Scientist: The target is a bacterial acyl carrier protein, with this sequence: MNKKVEELIRIVLENRGKRSDIPIHSESHLRDDLGMDSLDLAELTVRIEAEYDVDVFADGIVSTVGEIEKKLS

The starting minibinder is: SALDLAIGYMNRIAAAPNLFEGARKAIEELKEEIKAAGVEGGEVYLAKADETEEANAKLDPDDPDNSDEMTLPIANLLLVVYRLRKKASQ

Co-folded model of the target and the binder:
């Protein structure tokens, strides 16, 4: 599990006033398990770009944390 | 910072009456900002803004499934803001 990606997800959730003390795993679905909506995912994308210089949605939307981690590896 | 400015655009979208109207206004503002800045290569940023505008215009704001389809248009919009401001700060 990538700790920086986990940190960024929790930041986005906190910024929206959502519950951020939830389990986050590589298998977690961004929408269904973590409750991220379109604005949350867009914010997450730009925060990842700021951290890694990578657009994780460049090839299309991904659904899970593990898919994000794969694009950063 | 460039990230703070991109988050500012996202916050304005979130505060709008609905996601689609917020995105539409944000795109319009971004296009004006790119033109006013006159940055070299600004045509690339304008093309991205136009793509985002076209994608947003194709979606029915009353269809709840379409809010999920706004992820890429909004993400692309925020990335343009971020990249434009990061370049300007160099």
């Amino acid at each position: 599990m990538n700790k920086k990606v986990e940190e960024l997800i929790r930041i986005v959730l906190e910024n929206r006033g959502k519950r951020s003390d939830i389990p986050i795993h590589s298998e977690s679905h961004l929408r269904d398990d973590l409750g991220m909506d379109s604005l949350d995912l867009a914010e997450l994308t730009v925060r990842i770009e700021a951290e890694y210089d990578v657009d994780v949605f460049a090839d299309g939307i991904v659904s899970t944390v593990g898919e994000i981690e794969k694009k950063l590896s | 910072s460039a990230l703070d400015l991109a988050i500012g655009y996202m916050n304005r979208i979130a505060a709008a009456p609905n996601l689609f109207e917020g995105a539409r206004k944000a795109i319009e503002e971004l296009k004006e900002e790119i033109k006013a800045a006159g940055v070299e290569g600004g045509e690339v940023y304008l093309a991205k803004a136009d793509e985002t505008e076209e994608a947003n215009a194709k979606l029915d704001p009353d269809d709840p499934d379409n809010s999920d389809e706004m992820t890429l248009p909004i993400a692309n919009l925020l990335l343009v803001v971020y990249r434009l401001r990061k370049k300007a700060s160099q």

All structures and binding outcomes here are computed, not measured.

In the first round, is the binder with L3K and A75R predicted to bind less well than the starting design?

Colleague: Yes, far weaker binding is predicted. Binder L3 lies against target V46, R47 and A50; lysine keeps only the A50 contact and brings a positive charge close to R47. Binder R75 forms a salt bridge with target D55, but gives up the alanine's contact with A42. Charge repulsion and lost nonpolar packing may outweigh that bridge. The starting design remains the parent.

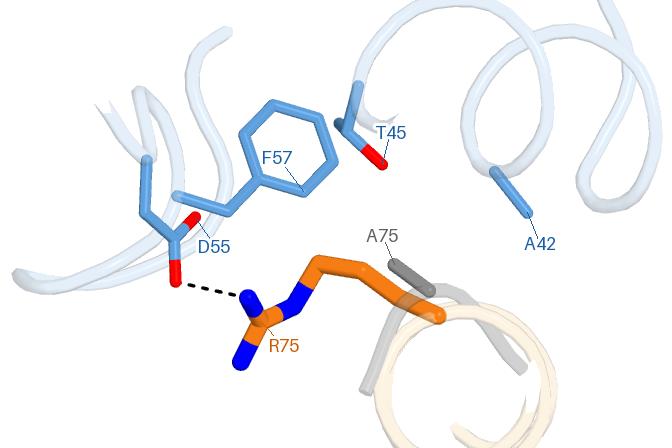
A75R beside target A42, T45, D55 and F57, with the old side chain gray, the new one orange and target residues blue. Here and below, any dashes link polar atoms that lie close in one sampled model; a bond that most other predictions lack is treated as absent in the text.

Scientist: Do T71K and Y82V leave predicted binding unchanged?

Colleague: No, it drops sharply, and the binder cannot be placed reliably. In the parent, T71 hydrogen-bonds to target R31 and S38 while nestling against L41, F57 and I61. Binder Y82 covers target V46, E49 and A50. A long, charged lysine probably suits the first site poorly, and valine may be too short for the second.

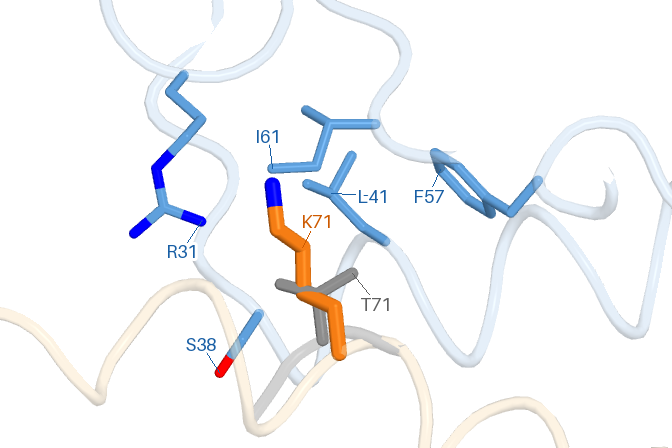
T71K with target R31, S38, L41, F57 and I61.

Scientist: What is the expected outcome of V44A with S67E?

Colleague: Improved binding is expected, so this becomes the parent. Binder position 44 has no lasting contact with the target before or after. Position 67 hydrogen-bonds to target S38 through its backbone, which serine and glutamate do alike. The contacts do not explain the gain.

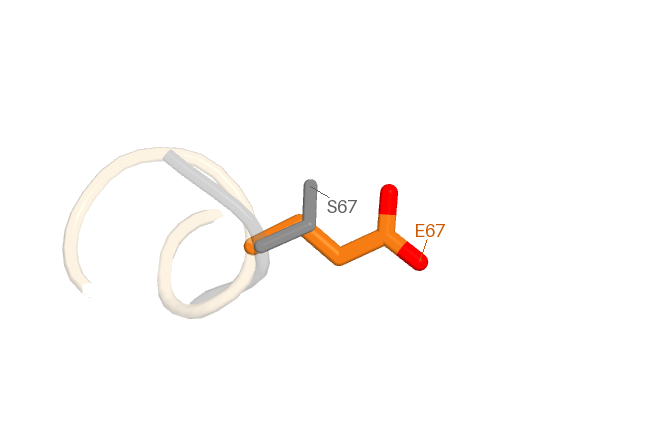
S67E, with no target residue near enough to draw.

Scientist: Is weaker binding predicted with L72K and Y82W?

Colleague: Yes, it is predicted to be much weaker, and no dependable bound structure emerges. Binder L72 rests on target F57 and I61, a greasy patch likely to disfavor lysine's charge. Tryptophan keeps position 82 aromatic, but its larger ring may not fit over target V46, E49 and A50. Either mutation could be responsible, and neither is kept.

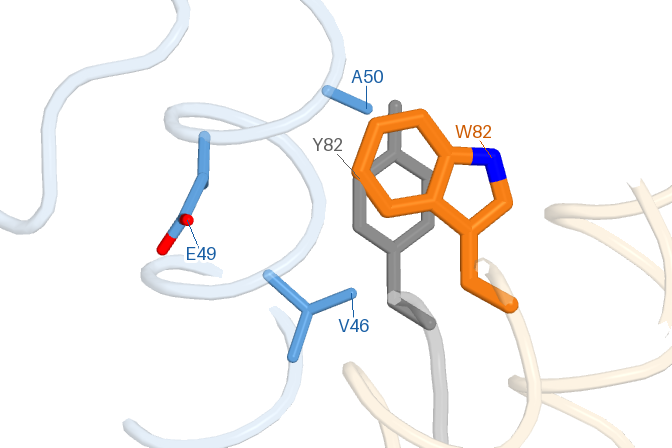
Y82W with target V46, E49 and A50.

Scientist: Do L3Y and R83Y leave predicted binding where it is?

Colleague: No, it falls a long way. Binder Y3 retains the leucine's partners and adds a hydrogen bond to target R47, but Y83 replaces a salt bridge to target E49 with packing against E49 and D55. The binder also shifts: new contacts form along its first helix, while L19 leaves target L39 and E67 loses its bond to target S38. Those gains apparently do not make up for the losses.

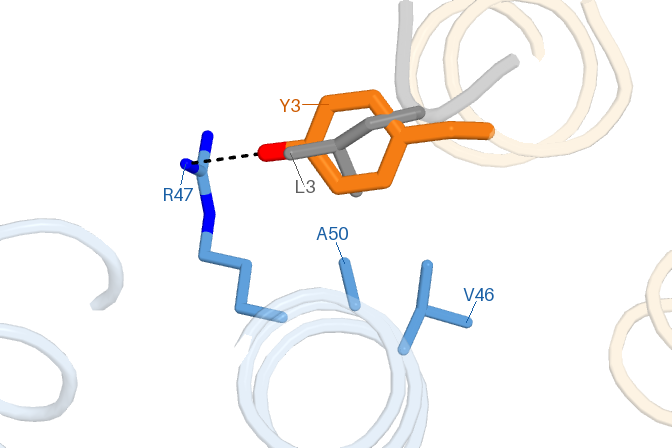
L3Y with target V46, R47 and A50.

Scientist: What should we expect from L79M and Y82K?

Colleague: Diminished binding is expected. Methionine at binder position 79 reaches the same target residues as leucine: T45, V46, E49 and D55. Binder K82 gains a salt bridge to target E49 but no longer covers A50. Elsewhere, binder L3 loses target V46, and binder A75 loses target T45. This hints that a broad ring serves better here than an extra charge pair, though the methionine could also contribute.

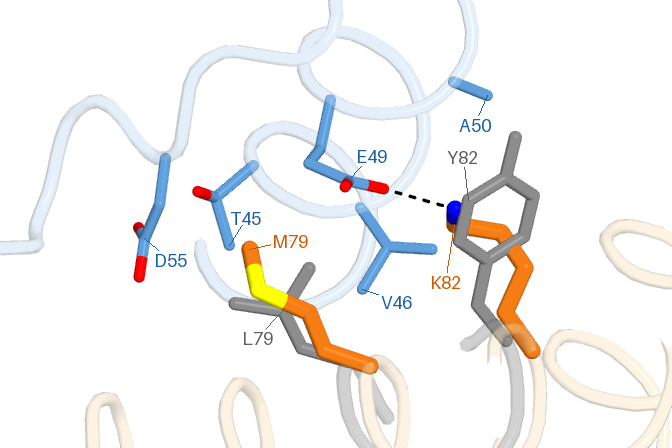
L79M and Y82K with target T45, V46, E49, A50 and D55.

Scientist: Is the variant with A75T and L79K expected to bind less well than the parent?

Colleague: Yes, weaker binding is expected. Binder T75 keeps target A42 and T45 and adds F57. Binder K79 forms a salt bridge with target D55, as does binder R83, but the lysine abandons target T45, V46 and E49. Binder L72 also loses target F57. The new charge pairs seem a poor exchange for leucine's fit against the target helix.

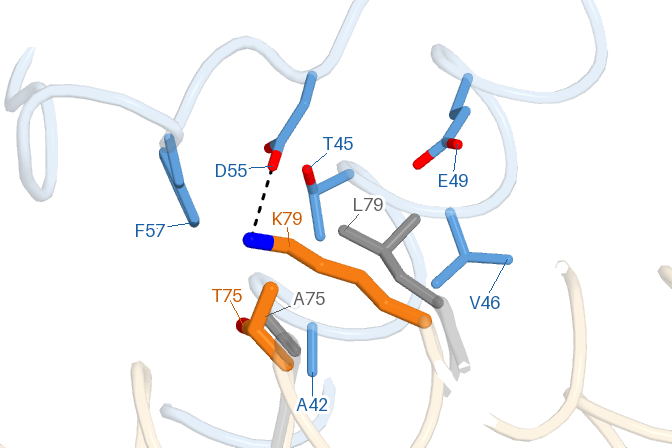
L79K and A75T with target A42, T45, V46, E49, D55 and F57.

Scientist: Is predicted binding unchanged by I13M and R83E?

Colleague: No, it goes down steeply. Binder position 13 touches target L39 with either side chain. At binder position 83, however, the salt bridge to target E49 gives way to neighboring negative charges, and binder L79 loses target T45. The charge reversal is the likelier cause, although it is not tested alone.

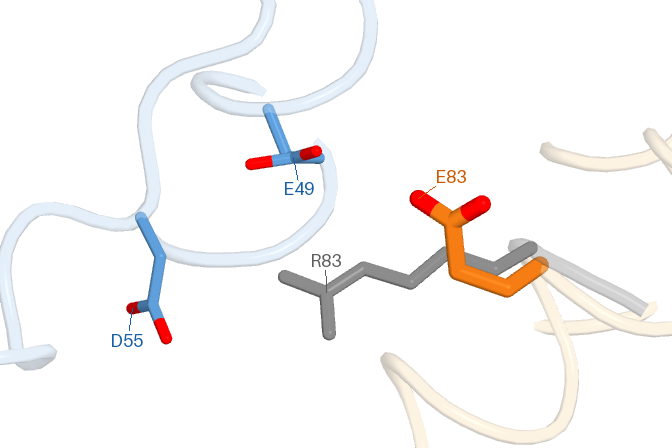
R83E with target E49 and D55.

Scientist: What is the expected outcome of T71S and I74V?

Colleague: The predicted result is diminished binding. Each mutation removes a methyl group. Binder V74 still meets target L39 and A42. Binder S71 stays against target S38 and L41, but loses F57, I61 and the hydrogen bonds to R31 and S38, even though binder A75 now reaches target F57. Serine still has a hydroxyl, so threonine's methyl may both fill space and hold that hydroxyl in position.

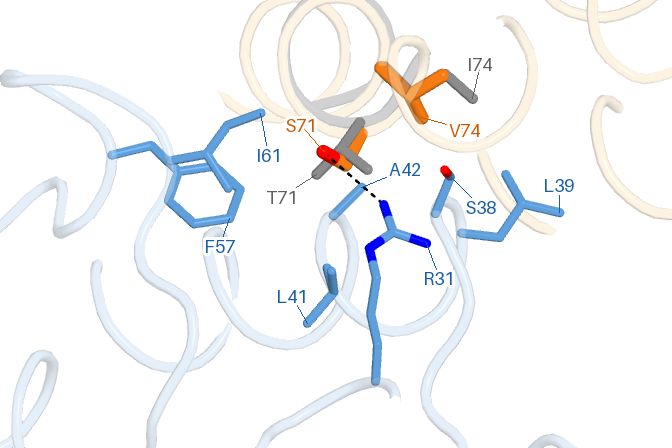
T71S and I74V with target R31, S38, L39, L41, A42, F57 and I61.

Scientist: Is weaker binding expected from E67A with L79I?

Colleague: Yes, weaker binding is predicted. Binder A67 preserves the backbone hydrogen bond to target S38. Binder I79 keeps target V46, E49 and D55 but misses T45. Isoleucine branches closer to the backbone than leucine and may fit less well, but removing the glutamate could matter too.

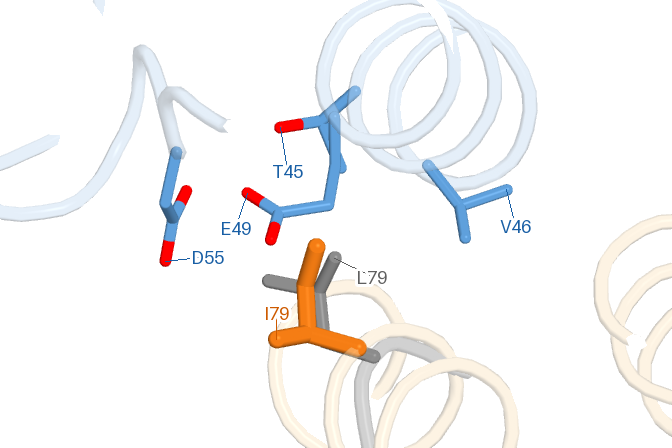
L79I with target T45, V46, E49 and D55.

Scientist: Do I7V and M10R leave predicted binding unchanged?

Colleague: No, it goes up, and this is the new parent. Binder M10 lies against target R16 and E43; arginine forms a salt bridge with E43 and also reaches L39, while staying near the like-charged R16. The smaller binder V7 keeps target E43 but loses R47, and binder L3 loses target A50. The new bridge plausibly outweighs these costs, though the two mutations are not separated here.

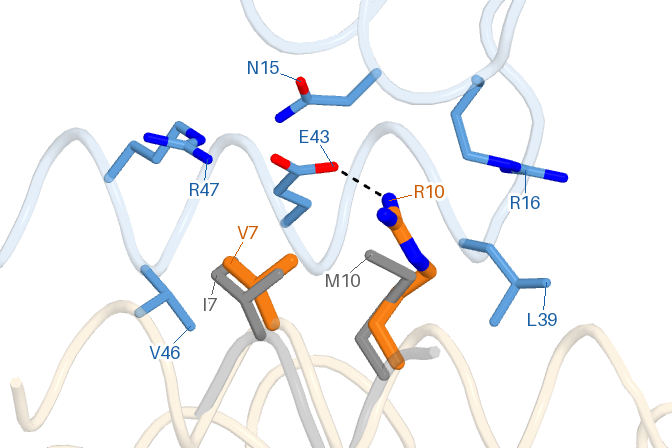
M10R and I7V with target N15, R16, L39, E43, V46 and R47.

Scientist: What is the expected effect of I74W and L79F?

Colleague: Much poorer binding is expected. Binder W74 keeps target L39 but trades A42 for S38, while binder F79 retains the leucine's partners. Binder E67 gains a salt bridge to target R31 but comes close to the like-charged target D37, and binder D68 loses its backbone bond to R31. The bulky rings may keep the helices from seating closely.

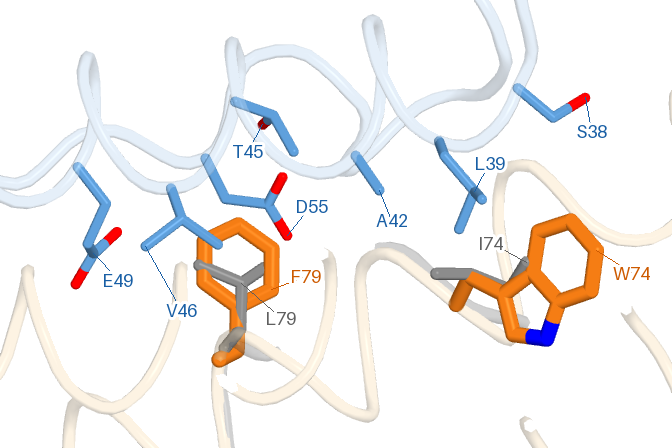
L79F and I74W with target S38, L39, A42, T45, V46, E49 and D55.

Scientist: Is the variant with V7I and L19D predicted to bind less well than the parent?

Colleague: Yes, far weaker binding is predicted, with no trustworthy placement of the binder. V7I restores a side chain that earlier designs accommodate beside target E43. Binder L19 touches target L39, and aspartate would put a charge against that nonpolar side chain, which makes L19D the stronger suspect.

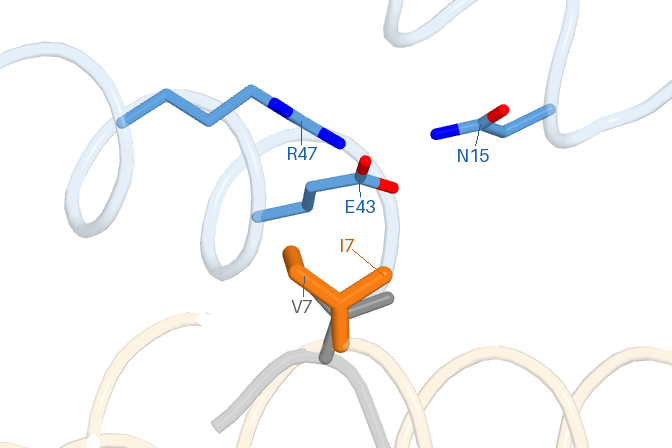
V7I with target N15, E43 and R47.

Scientist: Does V7I paired with A75T leave predicted binding unchanged?

Colleague: Yes, about unchanged, and the parent stays. Binder I7 touches target E43 just as valine does, and binder T75 adds target F57 to A42 and T45. Both seem tolerated, which points further toward L19D and L79K as the trouble in the earlier pairings.

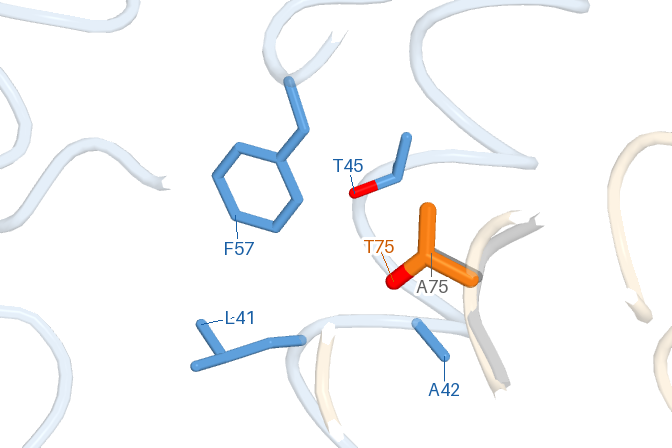
A75T with target L41, A42, T45 and F57.

Scientist: What outcome is expected for M70V and A75Y?

Colleague: Greatly diminished binding is predicted. Binder position 70 only grazes target S38 either way. Binder Y75 adds hydrogen bonds to target D55 and the backbone of F57, yet binder L78 loses target V46 and binder D68 loses its backbone bond to target R31. With alanine and threonine accommodated, and arginine and tyrosine both in much poorer variants, position 75 appears to have little room.

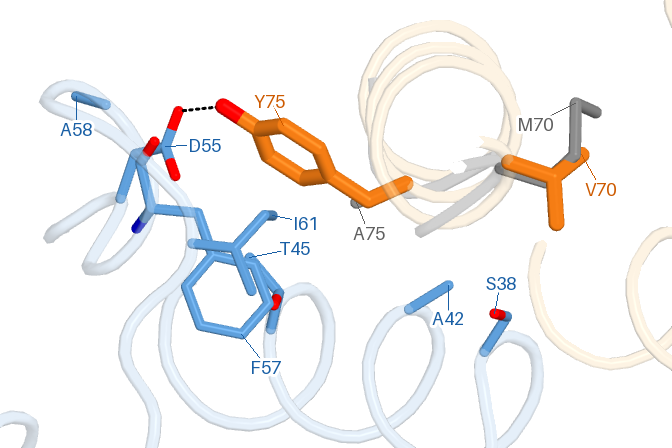
A75Y and M70V with target S38, A42, T45, D55, F57, A58 and I61.

Scientist: Is weaker binding predicted with E29Q and R85F?

Colleague: No, better binding is predicted, and both are kept. Neither binder position holds a lasting contact with the target, before or after. Binder R10 now lies against target E43 as well as pairing with its charge, while binder D68 loses its backbone bond to target R31. These small changes do not clearly explain the improvement.

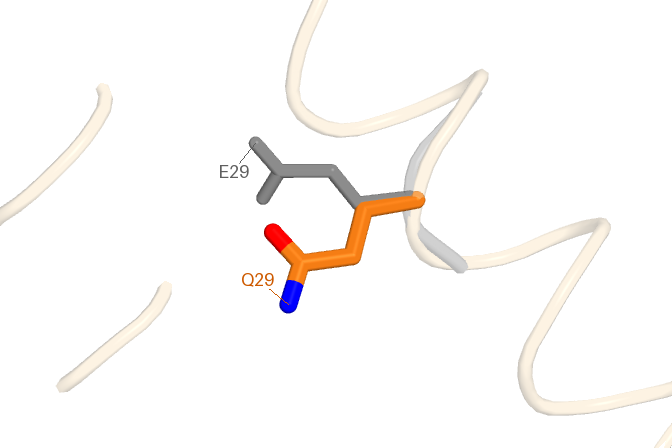
E29Q, with no target residue near enough to draw.

Scientist: Which design is best overall?

Colleague: That one, carrying I7V, M10R, E29Q, V44A, S67E and R85F. It is predicted to bind far better than the starting design, with a confidently modelled interface. Its sequence is: SALDLAVGYRNRIAAAPNLFEGARKAIEQLKEEIKAAGVEGGEAYLAKADETEEANAKLDPDDPDNEDEMTLPIANLLLVVYRLFKKASQ

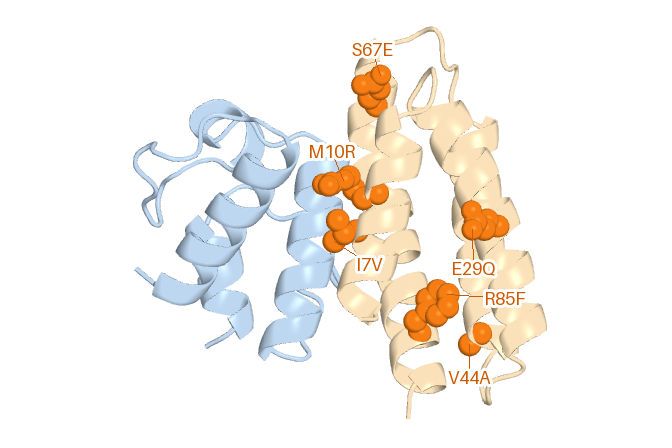
The final complex, with the target pale blue, the binder pale orange and side chains that differ from the start as orange spheres.

Scientist: So what does this target want from a binder?

Colleague: The predictions favor a closely fitted, largely nonpolar face, supplied mostly by the binder's fourth helix. Binder T71 combines hydrogen bonds to target R31 and S38 with nonpolar contact, and L72 covers target F57 and I61. Binder I74, L78, L79 and Y82 follow the target helix from L39 to A50, with leucine preferred at 79, tyrosine at 82 and something small at 75. Binder L3 adds nonpolar cover for target V46, as I13 and L19 do for target L39.

Around that face, they favor complementary charges: binder R10 with target E43, binder R83 with target E49, and binder D68 with target R31. They disfavor charges replacing the nonpolar contacts, an acid facing target E49, and bulky rings at binder positions 74 and 75, even when new polar bonds form. Because the mutations come in pairs, these preferences for individual positions remain inferences.